# Antibody variants against the methyltransferase RsmD

The target was the 16S rRNA (guanine(966)-N(2))-methyltransferase RsmD from Aquificota.

Target sequence: MKVVGGKYRGRPIKSMPKREDTKLLRPTTERVKESVFSILNNYLEGTKFLDLFAGTGSIGIEALSRGAERVVFVESDRRFCKLIRENLQKLGIPKEKYEIICDDYTKALKKLSRRGEVFDFIYADPPYEKGYYTRVVNMVKNLGLLDRDGLLILEEPKKNPFIPEDEEWLVEKRNYGTTTVSFINFHPEEE

Starting antibody Fv, with heavy (H:) and light (L:) chains each numbered sequentially and target residues left unprefixed: VH: QVQLQQSGPGLVKPSQTLSLTCAISGDSIDSPRVGWNWIRQSPSRGLEWLGRISAGPGRRNDYALSVKSRITINPDTSKNQFSLQLNSVTPEDTAVYYCAREDRQLRHALDIWGQGTLVTVSS VL: DIQMTQSPSSLSASVGDRVTITCRASQTVFFPLAWYQQKPGKAPKLLIYAINNLYSGVPSRFSGSGSGTDFTLTISSLQPEDFATYYCQQSYYRFTFGQGTKVEIK

Here is the predicted structure of the unmutated complex.
């Protein structure tokens, strides 16, 4: 996988073999990344970005490449945490621009809230089969982690889409084959 | 150095439209991460936020509920300024009106204020 | 909307005094909480943003604290130029100001 745009465009991002079986590949991942970051565009410059369920760090690294001031990566698997660090180091990204929290997402979100951290963008790609979406949305809202003008970006399966408690929170929804990406803000536009 | 310069009439008759302009120097109305606000102040109500505009994909234009049916805030990109229009004014709309810049990195605090314009609503 | 209630509405103090002003929100406002100083005939000036961050050029005798619904502005040693009215303001949802606290010379 490669950085699609910005400062590190074209640079490789090392990944783990997800499975030797190709049916576990996510063929729309680069397409989803390109589309999401096209929507975010120039508004990443100088922002704080949270890559929740970070995996290889591809999403958070793309945000850094496009001008995010700081990215926090949350990943519970220690092998992926090491991989995120390796990718950041190989790209020469300054240490002050990122933090890796190698922990369960609920503990990480609470830690970030206790520090007073607020993010302009939060990206979440939780496991499809575990129904994490409602908990992520509720914790982000109730812990005050999203800026009032910010976007919570959820990558979810198309067949069982997340429906927010308040449908006005849904700013935008995009479909990519079997994947849907929802853009959420808790203070919807009133015009 | 960012500065906000207000202009507009100081006397408006009841039922007419209050109209003010805020000119921006040292910054751009299209700057990402900032919002542009109108606030008013009177002895009876103190500081009262009226509304805001901003740019960006998470952009939010908000108006205070007390004036939402009567207020419009518009950018003018070519003049690097923004305006306030408040329709159907009454003497209760008499106040000093301020424009102010909101900075997202300051968690939306209002860091630069215009000089203020007293608007009197009277026959 | 989120109501912001300041205490006290006014106070009298002497130069050198520690002054504490409180602000209570009707619901949680998280971090976008600011304090302003205003002198007669002038626009408000930002002192503190995001609860406890000192704005550029503001003297270090000013500090902010609090969380949830309860917030405090402290002036550690009052100076002659600090006699003014102070406002808290939340910018989490539809910006609202406190009613103000007038600090007067005793």
């Amino acid at each position: 996988m490669k950085v699609v745009g910005g400062k590190y465009r074209g640079r490789p991002i090392k990944s783990m073999p997800k499975r030797e079986d190709t049916k576990l590949l996510r063929p729309t991942t680069e397409r989803v990344k390109e589309s999401v970051f096209s929507i975010l565009n120039n508004y990443l410059e100088g922002t704080k970005f949270l890559d929740l369920f970070a995996g290889t760090g591809s999403i958070g690294i793309e945000a850094l490449s496009r001008g995010a001031e700081r990215v926090v990566f949350v990943e519970s698997d220690r092998r992926f945490c090491k991989l995120i660090r390796e990718n950041l180091q190989k790209l020469g990204i300054p240490k002050e621009k990122y933090e890796i929290i190698c922990d369960d997402y609920t503990k990480a979100l609470k830690k970030l809230s206790r520090r007073g951290e607020v993010f302009d963008f939060i990206y979440a790609d939780p496991p499809y089969e575990k129904g994490y979406y409602t908990r992520v949305v509720n914790m982000v809202k109730n812990l005050g982690l999203l800026d009032r003008d910010g976007l919570l970006i959820l990558e979810e399966p198309k067949k069982n889409p997340f429906i927010p408690e308040d449908e006005e929170w849904l700013v935008e929804k995009r479909n990519y084959g079997t994947t849907t990406v929802s853009f959420i803000n808790f203070h919807p536009e009133e015009e | 150095q960012v500065q906000l310069q207000q202009s507009g009439p100081g006397l408006v008759k009841p039922s007419q439209t209050l109209s003010l302009t805020c000119a921006i120097s040292g910054d751009s109305i299209d700057s990402p991460r900032v919002g542009w606000n109108w606030i008013r102040q009177s002895p009876s109500r103190g500081l009262e936020w009226l509304g805001r505009i901003s740019a960006g994909p998470g952009r939010r234009n908000d108006y205070a509920l007390s004036v939402k049916s009567r207020i419009t805030i518009n950018p003018d990109t070519s003049k690097n300024q923004f305006s306030l229009q408040l329709n159907s004014v009454t003497p209760e709309d008499t106040a000093v009106y301020y424009c102010a810049r909101e900075d997202r990195q300051l968690r939306h605090a209002l860091d630069i204020w215009g000089q203020g314009t007293l608007v009197t609503v009277s026959s | 909307d989120i109501q912001m209630t300041q205490s006290p509405s006014s106070l009298s103090a002497s130069v050198g005094d520690r002054v504490t002003i409180t602000c209570r929100a009707s619901q949680t406002v998280f971090f976008p909480l600011a304090w302003y100083q205003q002198k007669p005939g002038k626009a408000p000036k930002l002192l503190i943003y995001a609860i406890n961050n000192l704005y550029s050029g503001v003297p270090s005798r000013f500090s902010g604290s609090g969380s949830g619904t309860d917030f405090t502005l402290t002036i550690s040693s009052l100076q002659p130029e600090d006699f003014a009215t102070y406002y808290c303001q939340q910018s989490y949802y539809r910006f609202t100001f406190g009613q103000g606290t007038k600090v007067e010379i005793k």

Nobody measured binding; every structure and effect described here was computed.

## E to K at H:102

The first mutation was E to K at position H:102, in CDR-H3, where the glutamate lay near the like-charged D149. All told, the variant was predicted to bind the target far more weakly than its parent, the starting design.

It could not be placed reliably on the target. Reversing a repulsive charge should help on paper, so the contacts did not explain the loss. H:E102 may have supported its own arginine-rich loop.

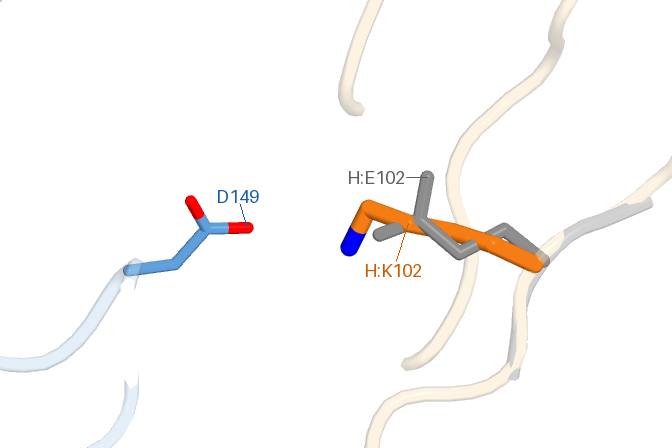
E to K at H:102 near D149, overlaid on the parent's pose, with the old side chain gray, the new one orange and target residues blue. Only one of the repeated predictions is pictured each time, with dashes for its possible hydrogen bonds; the discussion ignores those that don't recur across predictions.

## S to R at L:91

Next came S to R at position L:91, in CDR-L3, whose backbone hydrogen-bonded to R148. This variant was modelled as a much worse binder than the parent.

The hydrogen bond vanished, L:F31 left G116, and H:D62 ended up near the acidic D149 and E189. A long, positive side chain probably fitted poorly beside R148 and shifted the antibody.

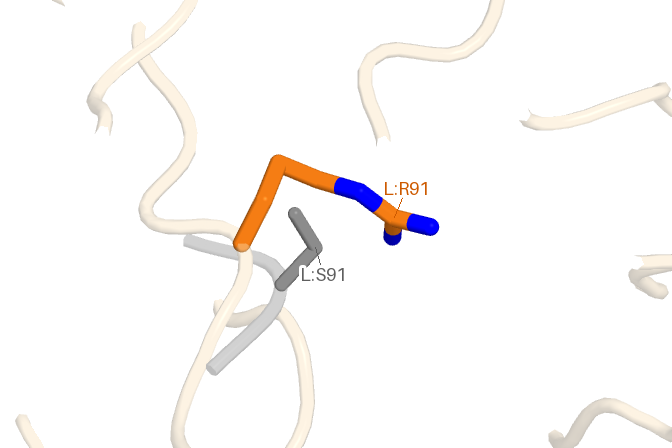
S to R at L:91, with no target residue near enough to draw.

## S to N at H:54, R to K at H:60, R to E at H:104

This variant combined S to N at position H:54, R to K at H:60 and R to E at H:104. In CDR-H2, H:S54 had grazed D149 and H:R60 had hydrogen-bonded to the H187 backbone. In CDR-H3, H:R104 had formed salt bridges with D120 and D147 and a hydrogen bond to the D149 backbone. The prediction was a large loss in affinity.

No dependable pose emerged. Putting glutamate among three aspartates was the likeliest cause, although that mutation was not isolated.

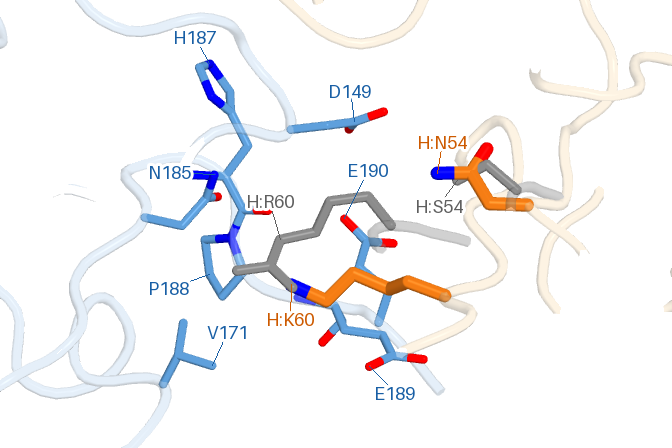
R to K at H:60 and S to N at H:54, overlaid on the parent's pose near D149, H187, P188 and E189.

## R to N at H:33, R to Y at H:52, R to F at H:104

Three arginines were replaced: R to N at position H:33, R to Y at H:52 and R to F at H:104. H:R33, in CDR-H1, had brushed E45. H:R52, in CDR-H2, had paired with D149 while lying near R148, and H:R104 had bridged D120 and D147. Overall, the variant was expected to bind far more weakly.

Its placement was again uncertain. Aromatic rings cannot form salt bridges, so the antibody plausibly lost much of its hold on the aspartates.

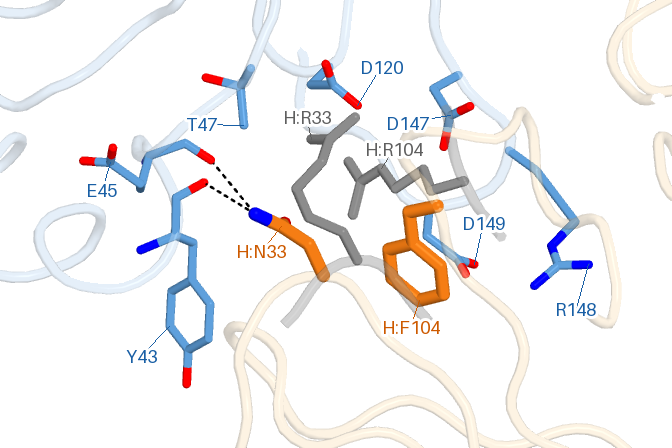
R to F at H:104 and R to N at H:33, with E45, D120, D147 and D149.

## R to N at H:33, R to G at H:52, Q to H at H:105

Here R to N at position H:33 accompanied R to G at H:52 and Q to H at H:105. The arginines had met E45 and D149, respectively, and H:Q105 in CDR-H3 had hydrogen-bonded to the G46 backbone. The variant was a worse predicted binder than the parent.

H:G52 made no lasting contact, H:H105 only skimmed G46 and E69, and H:N33 stayed marginal. R148 switched its salt bridge from H:D62 to H:E102, while H:R104 lost its bridge to D147. Weaker pairing with the aspartates may have outweighed new hydrogen bonds from CDR-L3.

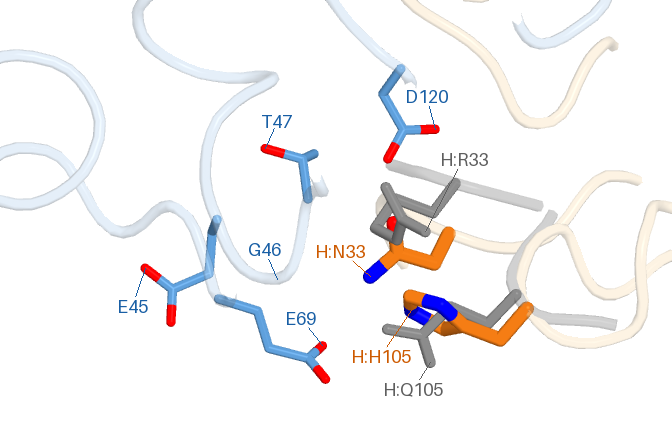
Q to H at H:105 and R to N at H:33, with E45, G46 and E69.

## R to Y at H:33, H to K at H:108, F to A at L:30

The mutations were R to Y at position H:33, H to K at H:108 and F to A at L:30. H:R33 had lain at the edge of E45. H:H108, in CDR-H3, had hydrogen-bonded to D147 and rested against D147 through D149, while L:F30 in CDR-L1 had covered N142, L143 and G144. Computed affinity fell steeply.

No trustworthy complex was obtained. Removing two well-seated rings could explain this, but their separate contributions remained unknown.

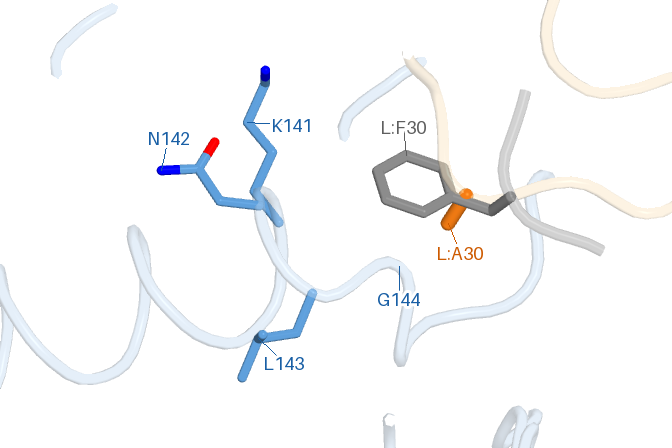
F to A at L:30, overlaid on the parent's pose beside K141, N142, L143 and G144.

## P to Y at L:32

The mutation P to Y at position L:32 changed a CDR-L1 residue that had no consistent target contact. All told, the variant was predicted to bind more strongly, and it became the parent.

L:Y32 lay against R148 and hydrogen-bonded to its backbone, and H:D62 no longer sat near E190. Tyrosine probably suited this spot because it offered both a flat surface for the arginine and a polar group, without displacing an existing contact.

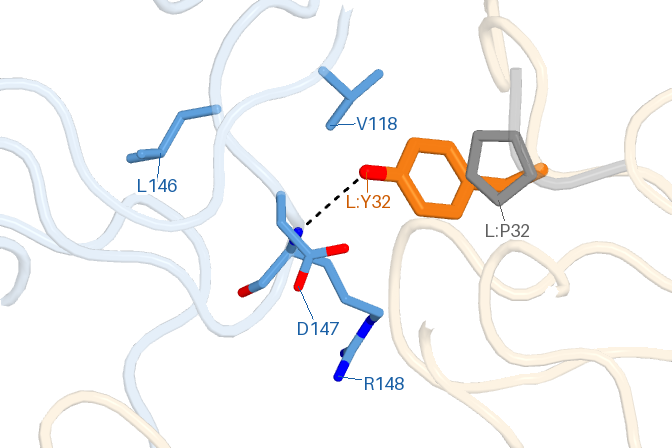
P to Y at L:32, with V118, L146, D147 and R148.

## R to I at H:52, R to L at H:59, Y to R at L:93

This variant carried R to I at position H:52, R to L at H:59 and Y to R at L:93. In the parent, H:R52 paired with D149, its CDR-H2 neighbor H:R59 leaned on D149, and L:Y93 in CDR-L3 rested on H187. The variant was modelled as a much poorer binder.

L:R93 gained a salt bridge to E191 and a hydrogen bond to the P188 backbone. However, H:I52 lost touch with the target, H:L59 left a nonpolar group against D149, and the H:D62 bridge to R148 broke. New contacts at the target's C-terminus apparently could not offset losses at the center.

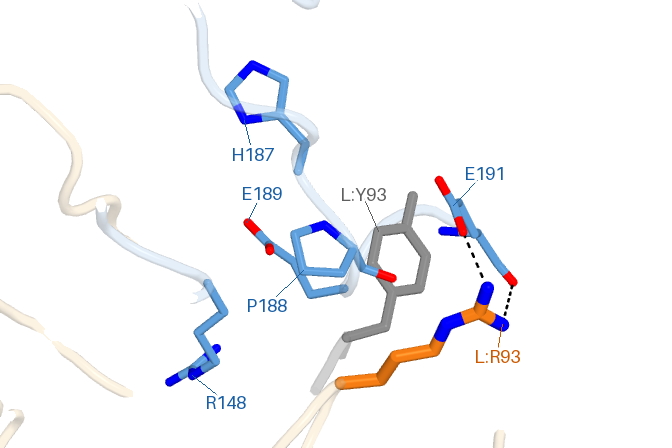
Y to R at L:93, with R148, H187, P188, E189 and E191.

## R to K at H:60

R to K at position H:60 was then tried alone. In this parent, the arginine contacted V171 and P188 and formed a salt bridge with E191. The prediction was essentially no change in affinity, and the parent was retained.

H:K60 only grazed E189, so the arginine's contacts seemed dispensable. This also suggested that the lysine had not driven the earlier loss alongside H:E104.

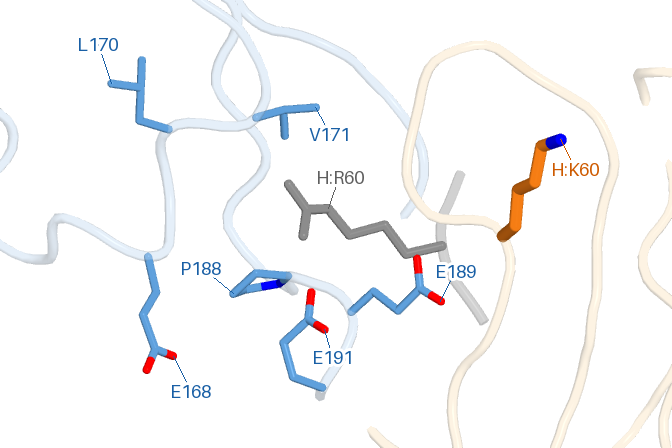
R to K at H:60, with V171, P188, E189 and E191.

## N to R at H:61, F to Y at L:30, R to K at L:94

The next set was N to R at position H:61, F to Y at L:30 and R to K at L:94. H:N61 in CDR-H2 had brushed E189, L:F30 had covered N142 through G144, and L:R94 in CDR-L3 had just reached R148. On balance, the variant was expected to bind about as well as the parent and was not kept.

The H:R61 backbone hydrogen-bonded to E189, and L:K94 paired with E190. L:Y30 stayed on L143 and G144 and added a hydrogen bond to the K141 backbone. These bonds may have been too exposed to water to add much.

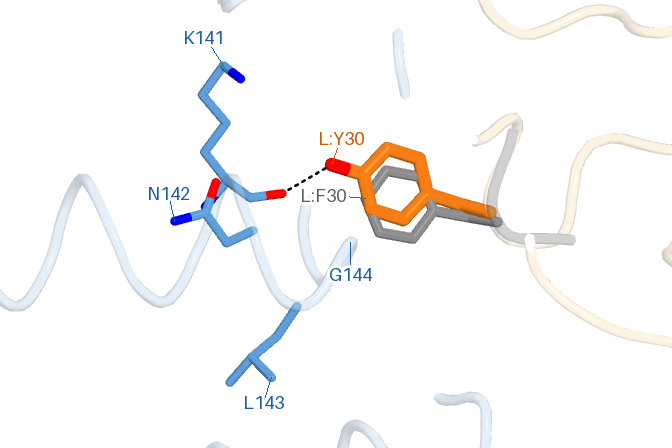
F to Y at L:30, with K141, N142, L143 and G144.

## G to W at H:56, Q to R at H:105, F to R at L:31

This variant joined G to W at position H:56, Q to R at H:105 and F to R at L:31. H:G56 in CDR-H2 had hardly reached Y43, H:Q105 had no stable contact in this parent, and L:F31 in CDR-L1 had rested on G116. The variant was a better predicted binder, and all three mutations were carried forward.

H:W56 spread across T47, D120, F121 and D149 and hydrogen-bonded to the D149 backbone. H:R105 paired with D120 and bonded to the G46 backbone, whereas L:R31 merely skimmed G116. Filling empty space and adding charge beside an aspartate both plausibly helped, though neither was tested alone.

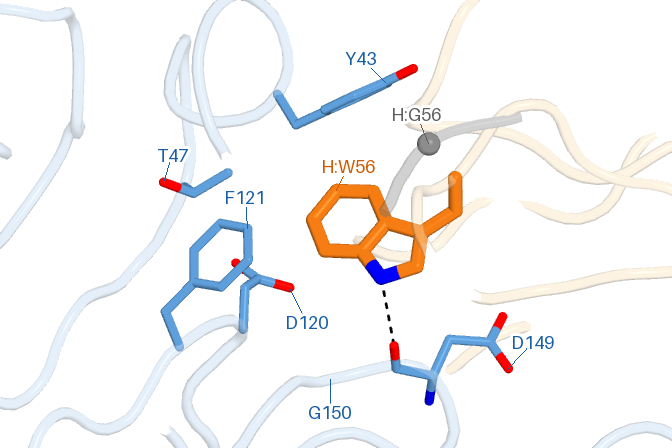
G to W at H:56, with Y43, T47, D120, F121, D149 and G150.

## R to K at L:94

R to K at position L:94 returned on its own, in a parent whose arginine paired with E190. Computed affinity was about unchanged, so the arginine stayed.

L:K94 made the same salt bridge, suggesting that either positive side chain could serve.

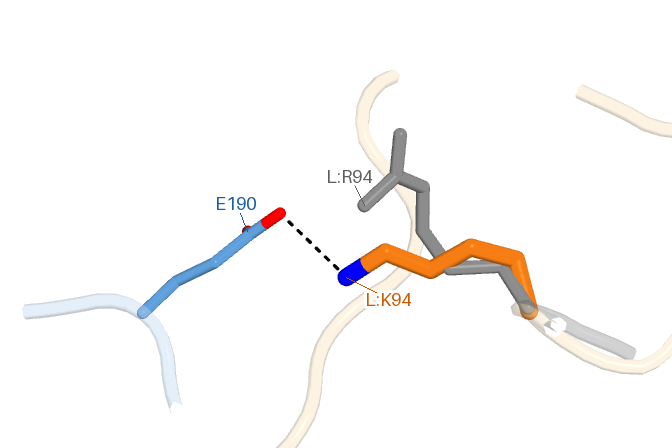
R to K at L:94, with E190.

## A to P at H:55, Y to T at L:93, R to K at L:94

These mutations were A to P at position H:55, Y to T at L:93 and R to K at L:94. H:A55 in CDR-H2 had grazed Y43, L:Y93 had rested on H187 and bonded through its backbone to R148, and L:R94 had paired with E190. All told, the variant was predicted to bind much like the parent, which remained in place.

The H:P55 backbone hydrogen-bonded to Y43, which H:W56 now also contacted. L:T93 and L:K94 made only glancing contacts, and H:R104 lost a salt bridge to D149. Gains and losses may have cancelled.

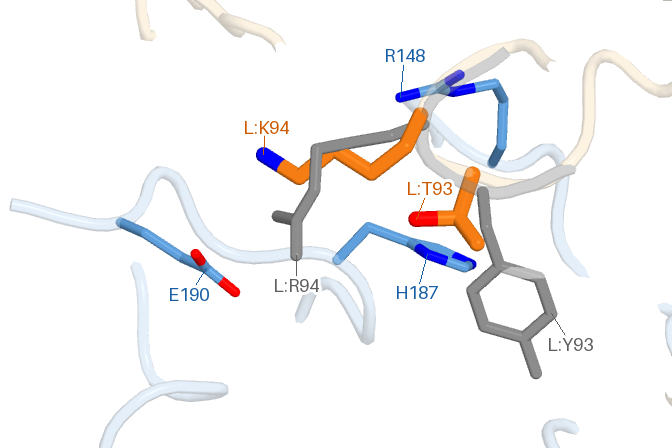
Y to T at L:93 and R to K at L:94, with R148, H187 and E190.

## P to L at H:57, R to L at H:107, Y to T at L:93

Here P to L at position H:57 and R to L at H:107 joined Y to T at L:93. H:P57 in CDR-H2 had lain on Y43. H:R107 in CDR-H3 had contacted V118 and bonded to the G116 backbone, and L:Y93 had met H187 and R148. The variant was modelled as a better binder than the parent and replaced it.

H:L57 reached Y43, F121 and L151, and H:L107 kept the V118 contact. L:T93 hydrogen-bonded to the backbones of P188 and E189. H:W56 and H:G58 also engaged Y43, while H:R59 left D149. Leucine probably suited both nonpolar surfaces, but credit could not be divided, and L:T93 had not made these bonds in the preceding variant.

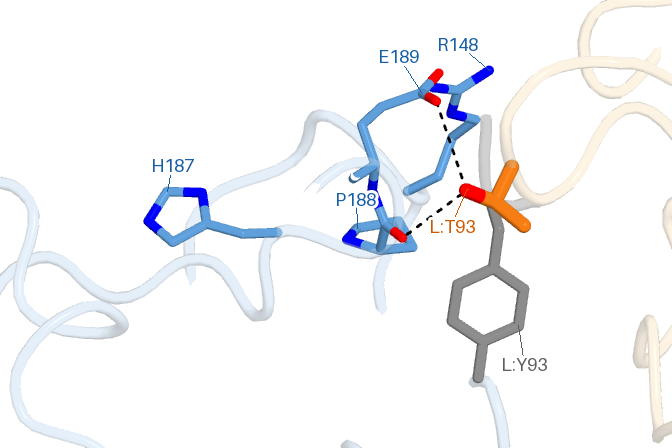
Y to T at L:93, with R148, H187, P188 and E189.

## The resulting design

This last variant was the best overall, with a confidently modelled interface and far stronger predicted binding than the start. It carried H:W56, H:L57, H:R105, H:L107, L:R31, L:Y32 and L:T93.

Final sequence: VH: QVQLQQSGPGLVKPSQTLSLTCAISGDSIDSPRVGWNWIRQSPSRGLEWLGRISAWLGRRNDYALSVKSRITINPDTSKNQFSLQLNSVTPEDTAVYYCAREDRRLLHALDIWGQGTLVTVSS VL: DIQMTQSPSSLSASVGDRVTITCRASQTVFRYLAWYQQKPGKAPKLLIYAINNLYSGVPSRFSGSGSGTDFTLTISSLQPEDFATYYCQQSYTRFTFGQGTKVEIK

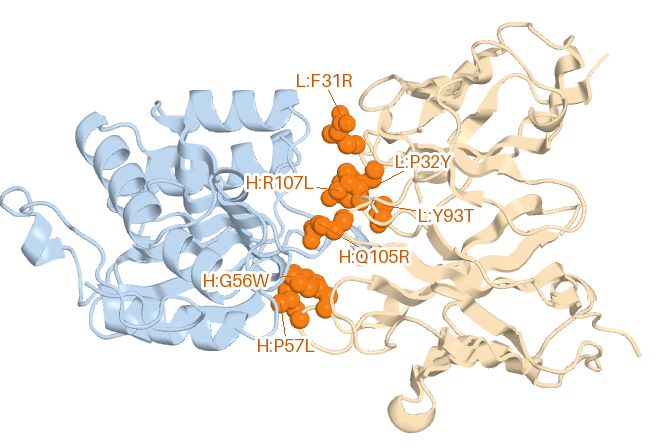
The whole final complex, with the target pale blue, the antibody pale orange and side chains that differ from the start as orange spheres.

## What the target wanted from a binder

The predictions favored arginines at H:52, H:104 and H:105, facing D120, D147 and D149, with H:H108 against D147 and R148. Around R148, they favored tyrosine at L:32, a small serine at L:91 and backbone hydrogen bonds from CDR-L3. The better designs also covered the Y43, F121 and L151 surface with tryptophan at H:56 and leucine at H:57, placed leucine at H:107 against V118, and kept an aromatic ring at L:30 over L143 and G144.

Contacts with the C-terminal tail looked more forgiving: H:60 and L:94 accepted arginine or lysine, and extra bonds there did not guarantee a gain. The clearest mutations to avoid were lysine at H:102 and arginine at L:91, each strongly disfavored on its own. Every variant that replaced H:R52, H:R104 or H:H108 also had lower predicted affinity, although always in company with other mutations.